The starting design was a 120-residue nanobody (VHH) modelled against a largely helical patch of a YdhG-like domain-containing protein from an unclassified Sphingopyxis. It met the target with all three CDR loops and part of its framework.

Target sequence: MSGQNEVDRFFETLSHPLKAEMEKTREIIMAASPQLTETVKWGGPSFEYRETLATFSPRVKDCVALVFHDGEPFMERFPFLEAGPKGKAYAKFRSMEDVERHRSDLGALVTAFVLNMESV

Starting nanobody: EVQLVESGGGVVQPGRSLRLSCAASGFTLSSDTMHWVRQAPGKGLEWIGNIRSGGYLRYNPSLKSLVTISRDDSTNTLYLQMNSLRAEDTAIYYCARVYSSPKHSFEVYWGKGTLVTVSS

A model of the two together, with the target as the first chain:
Amino acid sequence: MSGQNEVDRFFETLSHPLKAEMEKTREIIMAASPQLTETVKWGGPSFEYRETLATFSPRVKDCVALVFHDGEPFMERFPFLEAGPKGKAYAKFRSMEDVERHRSDLGALVTAFVLNMESV
Amino acid sequence: EVQLVESGGGVVQPGRSLRLSCAASGFTLSSDTMHWVRQAPGKGLEWIGNIRSGGYLRYNPSLKSLVTISRDDSTNTLYLQMNSLRAEDTAIYYCARVYSSPKHSFEVYWGKGTLVTVSS
């Protein structure tokens, strides 16, 4: 109970073929800035700095799917993002090697989001 | 061409003060929101604070008592004053500009960083 948050509890009960990859992605995101917080929204872990940056979509079983809710402005600089509807963008990772290959870019994306939130 | 060049880093003893500079070119520094961030060894990027175009200052609450941000418009230079430095303040310090394009793309312009080492 003490020291365990709702994202920890989410992963404890998660049945997903790429659970380990999803947990690594969480680690990379949370390590990118000490100022991020995490919660569970819409059935998946969500990462926030003042507003929501991204949310896992665990119903997608063939990859680690991460929805960036206002991700379109970042797509030119971060080409691993795939276009989604209504200004959203997606990151999809299909293996641990895929996650690790994008570690640096994912960290840079989180930092860019934090700076953008402090620029408004 | 936007460029940001930090200087003033070095080795300092605990308890001392240090002022970092960020020389900006290719834009008028007072027209934008400018940020200071730092990255301690093995850590993510931590936002320190910013100064907005109107001179309004915001700080990371955990660092507010230790830092002061200022700007010299005549030299287009941003400053970070740090006081009562501790070993945990050892980091690479960066200035950054966030620019949003009309097409909802935005860019982060980074300086090269300046290393501050707080050590006996």

All structures and outcomes here were computed predictions rather than measurements. Residues are numbered sequentially along each chain, not by an antibody scheme, and every mutation was in the nanobody.

Framework residues Gly44 to Trp47 lay along the target's Ala31 to Gln35, held by backbone hydrogen bonds. CDR1 and CDR2 gathered around the target's last residues, Glu118 to Val120, while CDR3 reached its Pro73 and Phe74. The nanobody's His35, Val98, Val108 and Trp110 surrounded target Leu115.

The first design carried p.Arg52Thr in CDR2, where arginine had hydrogen-bonded to the backbone of target Val120. Introduced into the starting design, the mutation produced a loss in predicted binding. The complex could not be modelled reliably, but threonine may have been too short to reach the end of the target chain.

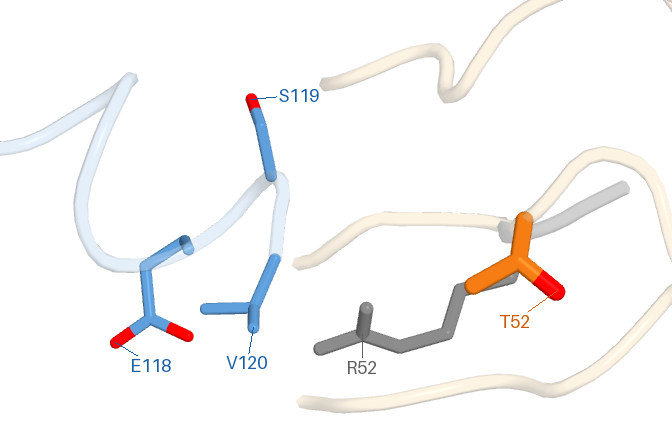
Close-up of p.Arg52Thr near target Glu118, Ser119 and Val120, with the old side chain gray, the new one orange and target residues blue. Only one of the repeated predictions is pictured each time, with dashes for its possible hydrogen bonds; the text counts only contacts that most of the models share.

In CDR3, p.Phe106Asn replaced a residue that rested against target Pro73, Phe74, Ala112 and Asn116 and shared a backbone hydrogen bond with Pro73. The predicted outcome, with the start as the point of comparison, was a loss. No dependable binding arrangement emerged. A polar amide probably suited this partly hydrophobic surface poorly.

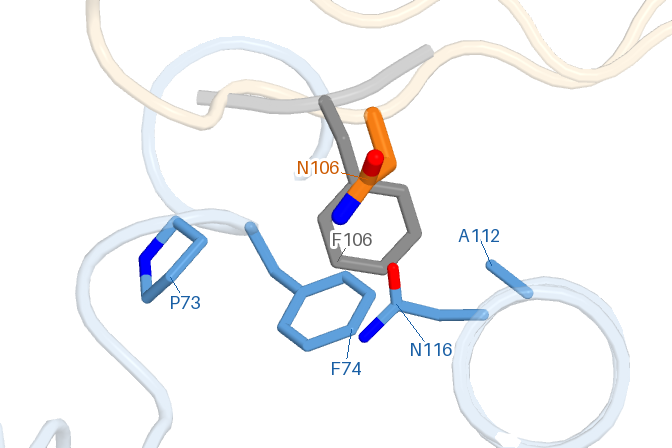
The p.Phe106Asn site with target Pro73, Phe74, Ala112 and Asn116.

Nearby, p.Val108Tyr enlarged a CDR3 side chain that had leaned on target Leu115. The modelled interaction kept roughly the strength of the start. Tyrosine retained that contact and also reached target Arg77 and Ala112, so touching more surface did not by itself help. Valine stayed.

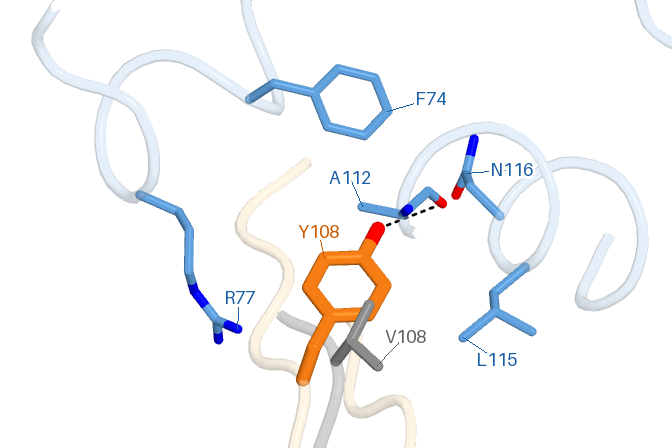
The p.Val108Tyr site with target Arg77, Ala112 and Leu115 among its neighbours.

The CDR2 mutation p.Asn50His altered a hydrogen-bond partner of the target's Glu118 backbone. Placed in the starting design, it lowered predicted binding. Histidine made the same bond, so the contacts did not explain the loss, though its ring may have fitted less comfortably.

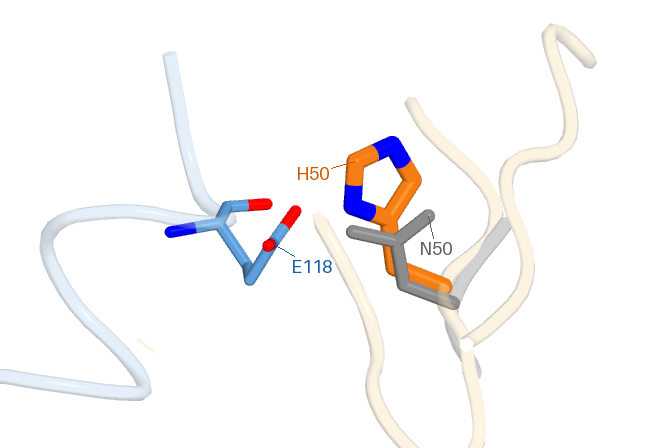
The p.Asn50His site beside target Glu118.

With p.Phe106Thr, a small branched side chain replaced the ring lying against target Pro73, Phe74, Ala112 and Asn116. The computed outcome relative to the start was a large gain, and this became the best design so far. Threonine kept the backbone bond to target Pro73 and still touched Pro73 and Phe74. Elsewhere, the nanobody's Glu107 formed a salt bridge with target Arg77, its Arg58 bonded to the backbone of target Glu118, and its Val98 reached target Asn116, although its Val108 left target Leu115. Removing the ring plausibly let the loop settle differently.

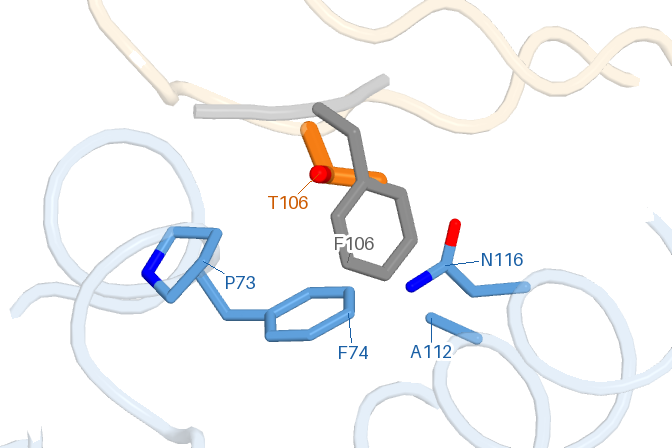
The p.Phe106Thr site with target Pro73, Phe74, Ala112 and Asn116.

On that background, p.His104Gly removed a CDR3 side chain that only grazed target Pro73. The modelled interaction gained strength over the best design so far, and glycine was carried forward. It touched the target just as lightly, and nanobody Val98 lost contact with target Asn116. Since no new contact accounted for the gain, glycine's backbone freedom may have eased the loop's shape.

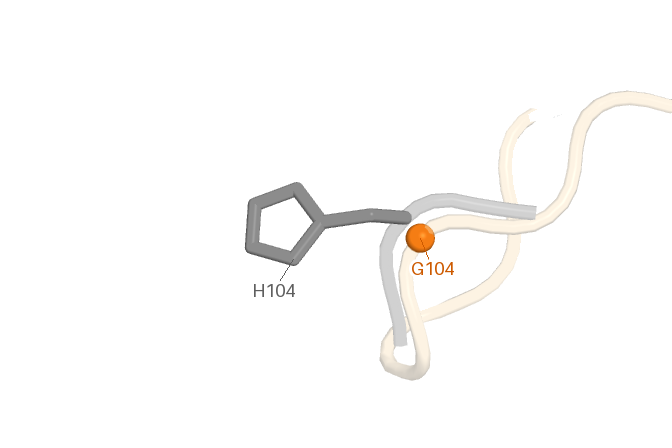
The p.His104Gly site, with no target residue close enough to be drawn.

Next came p.Val108Ser, at a valine that now rested on target Ala112. Introduced into the best design so far, it produced a large loss in predicted binding. The nanobody could no longer be placed with confidence. Given that tyrosine had been tolerated, the position seemed to need nonpolar bulk, which serine lacks.

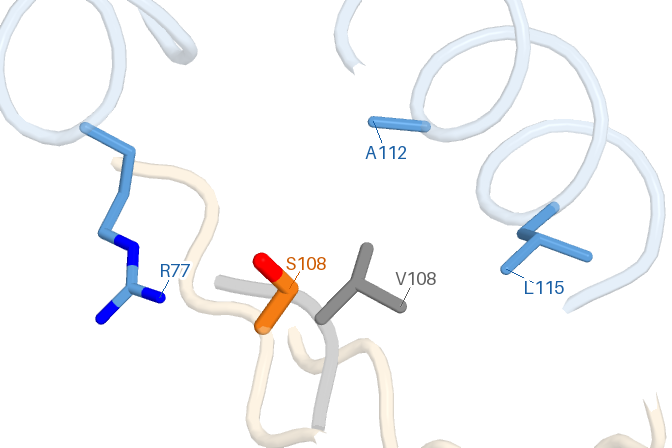
The p.Val108Ser site with target Arg77, Ala112 and Leu115.

The mutation p.Gly104Leu put a side chain back where glycine had scarcely met target Pro73. Compared with the best design so far, the predicted outcome was a loss. Leucine made no firmer contact, and nanobody Arg52 lost a hydrogen bond to the backbone of target Ser119. Like histidine, leucine may have restricted the loop while offering the target little.

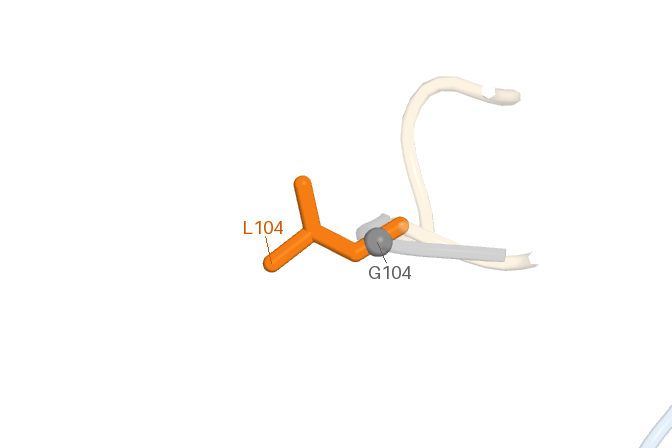
The p.Gly104Leu site, with no target residue near enough to show.

In CDR2, p.Arg58Leu removed an arginine that held target Glu118 through a salt bridge and a bond to its backbone, while sitting near the like charge of target Arg50. The modelled interaction lost strength against the best design so far. Leucine only brushed Glu118, and a purely nonpolar side chain was perhaps a poor match for these charged surroundings.

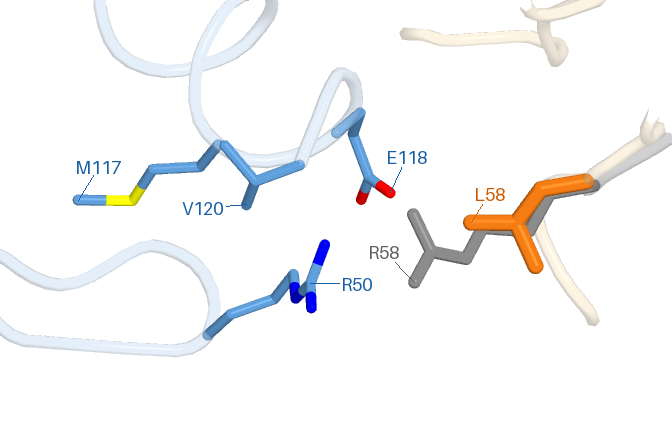
The p.Arg58Leu site with target Arg50, Met117, Glu118 and Val120.

The design with p.Arg52Gln changed a residue that by now bonded to the backbones of target Ser119 and Val120 and lay against the latter. It produced no net change in predicted binding, so arginine stayed. Glutamine made only glancing contact with target Glu118 and Val120, suggesting that those bonds were dispensable here. A long polar side chain might suffice, although threonine had been tried on a different background.

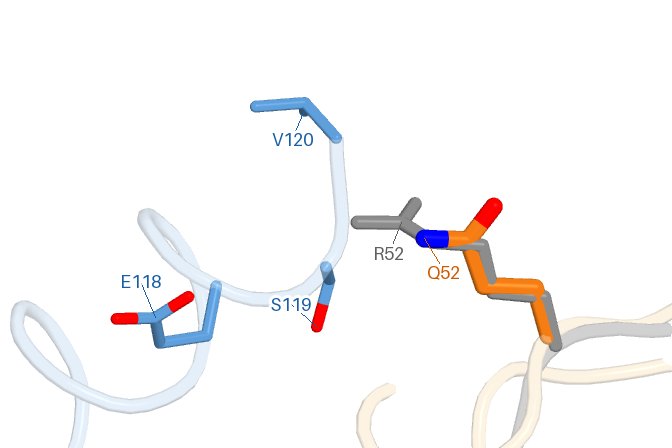
The p.Arg52Gln site with target Glu118, Ser119 and Val120.

Then p.Arg58Tyr replaced the arginine paired with target Glu118 by an aromatic residue. The computed outcome against the best design so far was a wash, and the mutation was not kept. Tyrosine found no stable contact, and the nanobody's His35 and Arg52 each lost an interaction with target Ser119. The salt bridge therefore appeared inessential, and the contacts left unexplained why tyrosine fared better than leucine.

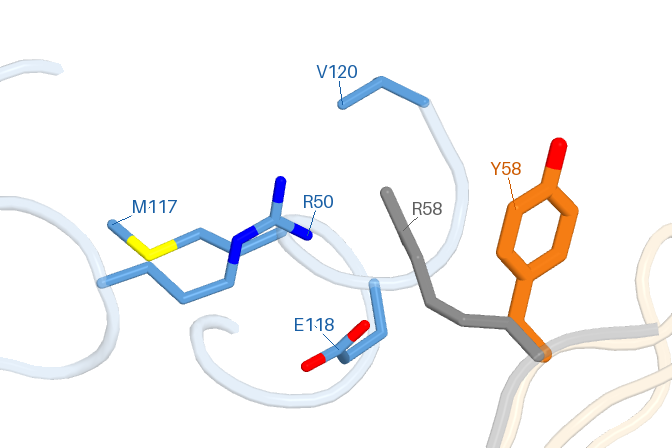
The p.Arg58Tyr site with target Arg50, Met117, Glu118 and Val120.

With p.Gly104Pro, proline took over from the glycine that skimmed target Pro73. The predicted interaction was far weaker than that of the best design so far. Contacts were essentially unchanged. Proline's ring restricts the backbone and removes its amide hydrogen, so the result supported the idea that loop conformation mattered here.

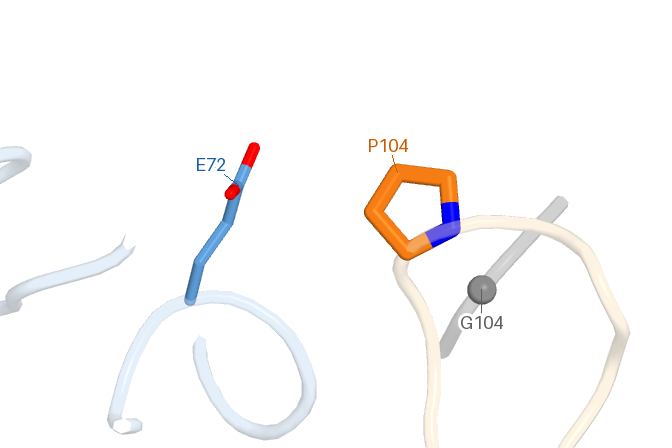
The p.Gly104Pro site near target Glu72.

Also in CDR3, p.Ser100His lengthened a residue that hardly reached target Asn116. Introduced into the best design so far, it produced a gain in predicted binding and was retained alongside Gly104 and Thr106. Histidine hydrogen-bonded to target Asn116, and nanobody Tyr109 now touched and bonded to target Arg77, although nanobody Ser105 gave up a bond to target Glu76. Histidine probably spanned a gap that serine could not.

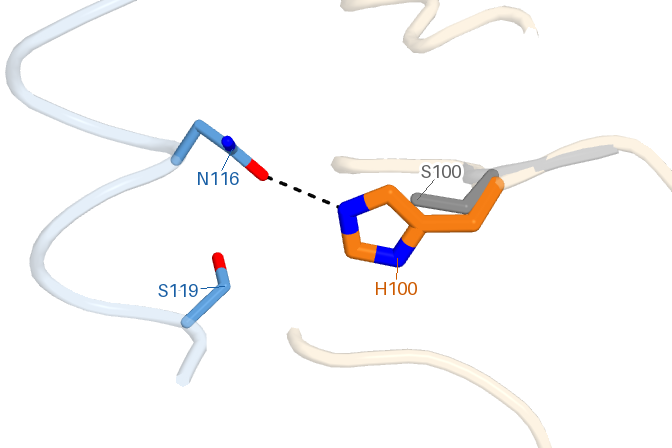
The p.Ser100His site with target Asn116 and Ser119.

The mutation p.Thr106Phe restored the starting residue where threonine now touched target Pro73, Phe74 and Asn116. The predicted outcome, set against the new best design, was a large loss. The ring added contact with target Ala112, but the backbone bond to target Pro73 disappeared, as did the bonds from nanobody Ser105 to that proline and from nanobody Tyr109 to target Arg77. Its bulk seemed to push the loop out of position.

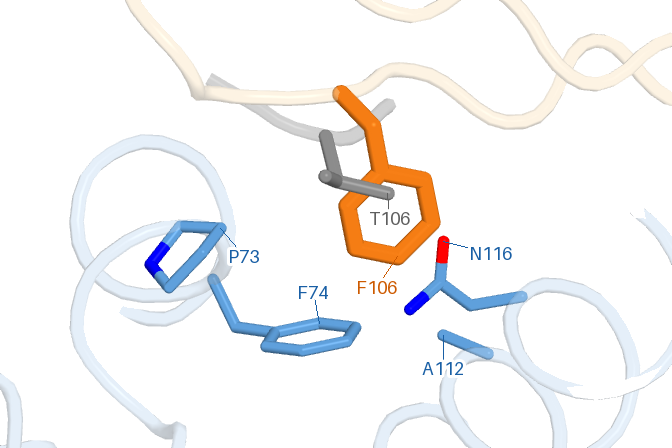
The p.Thr106Phe site with target Pro73, Phe74, Ala112 and Asn116.

At the base of CDR3, p.Ala96Leu enlarged an alanine in marginal contact with target Leu115. The modelled interaction lost much strength against the best design so far. The new leucine did press on Leu115, but nanobody Trp47 lost that contact, and the nanobody's Ser105 and Thr106 loosened their hold on target Pro73. Filling the apparent gap probably crowded the neighbours.

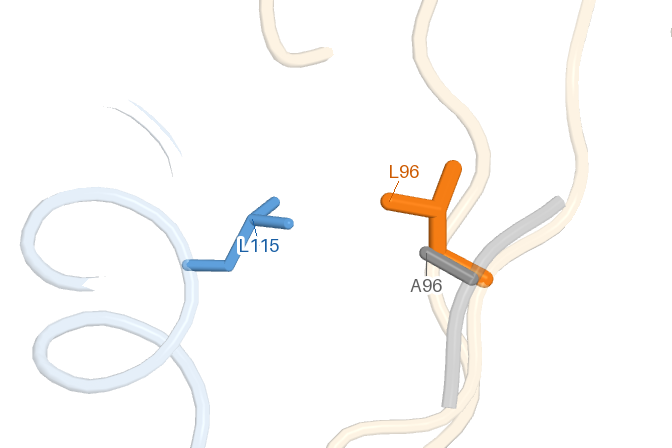
The p.Ala96Leu site beside target Leu115.

The mutation p.Thr106Ser removed just a methyl group from the residue lying against target Pro73, Phe74 and Asn116. In the best design so far, it reduced predicted binding. Serine preserved the backbone bond but nestled only against Phe74, while the nanobody's Ser105 and Tyr109 lost their bonds to the target. The methyl group likely helped to seat the loop.

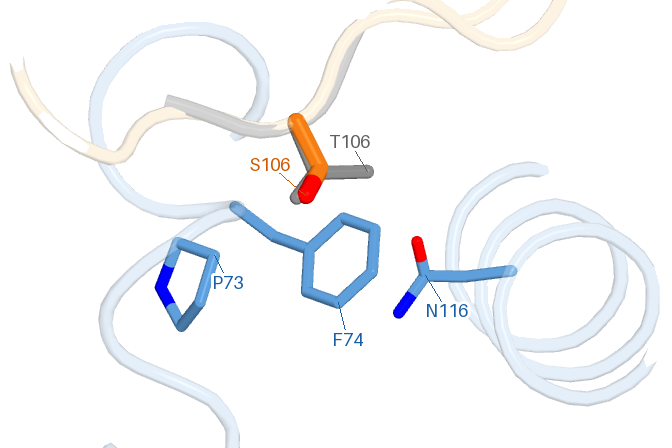
The p.Thr106Ser site with target Pro73, Phe74 and Asn116.

Back in CDR2, p.Asn50Asp swapped the amide bonded to the backbone of target Glu118 for a similarly sized carboxylate. The computed outcome relative to the best design so far was a large loss. No trustworthy model of the complex resulted. Aspartate's side chain normally cannot donate a hydrogen bond, and its charge may also have repelled that glutamate.

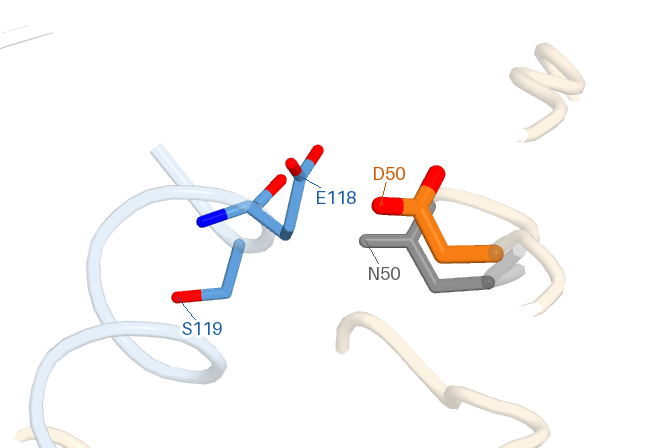
The p.Asn50Asp site with target Glu118 and Ser119.

In CDR3, p.Glu107Trp replaced the glutamate that formed a salt bridge with target Arg77, close to the like-charged target Glu76. The predicted interaction lost strength against the best design so far. Tryptophan lay against both residues, but nanobody Tyr109 left Arg77, and nanobody Ser105 switched its bond from target Pro73 to Glu76. The added packing apparently could not replace the polar network.

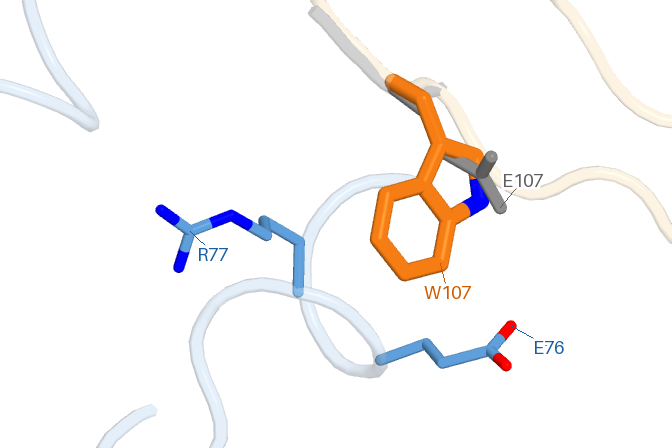
The p.Glu107Trp site with target Glu76 and Arg77.

The mutation p.Val108Ile slightly extended the side chain resting on target Ala112. Introduced into the best design so far, it produced no net change in predicted binding and was not kept. Isoleucine held the same contact, with some rearrangement elsewhere, consistent with a position that accepted nonpolar bulk in several shapes.

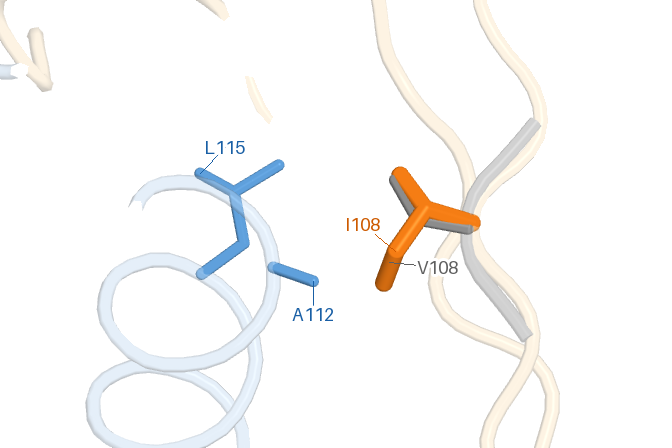
The p.Val108Ile site with target Ala112 and Leu115.

The best design overall combined p.Ser100His, p.His104Gly and p.Phe106Thr, all in CDR3. It was predicted to bind far better than the start, and its interface was modelled with confidence.

Final nanobody: EVQLVESGGGVVQPGRSLRLSCAASGFTLSSDTMHWVRQAPGKGLEWIGNIRSGGYLRYNPSLKSLVTISRDDSTNTLYLQMNSLRAEDTAIYYCARVYHSPKGSTEVYWGKGTLVTVSS

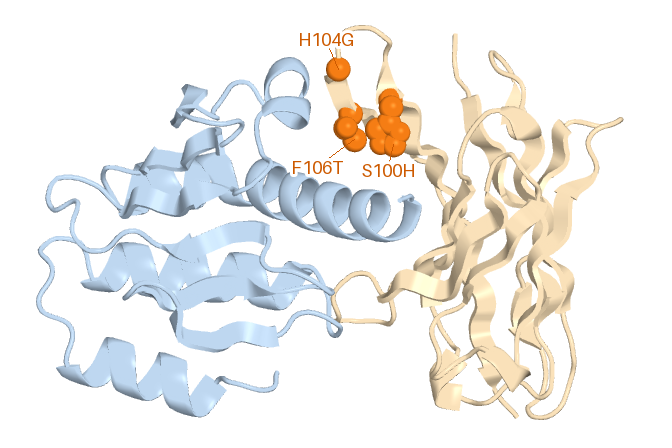
The whole final complex, with the target pale blue, the nanobody pale orange and the side chains that differ from the start as orange spheres.

Taken together, the predictions favored a binder that enclosed target Leu115 with His35, Trp47, Val98 and Trp110, and bonded its framework backbone to the target's Ala32, Ser33 and Gln35. In CDR3 they favored histidine at 100 to reach target Asn116, flexible glycine at 104, and compact, branched threonine at 106 against target Pro73 and Phe74. The binder's Glu107 and Tyr109 held target Arg77, and position 108 accepted valine, isoleucine or, on the starting background, tyrosine. In CDR2, neutral asparagine at 50 best suited the backbone of target Glu118, while arginine or glutamine served at 52 and arginine or tyrosine at 58.

The predictions most strongly disfavored bulk at binder positions 96 and 106, proline at 104, small polar serine at 108 and negative charge at 50. They also went against histidine at 50, threonine at 52, leucine at 58 or 104, asparagine or serine at 106, and tryptophan at 107. Extra hydrophobic contact alone brought no predicted gain, and the favored side chains were those that appeared to let CDR3 settle and make its polar bonds.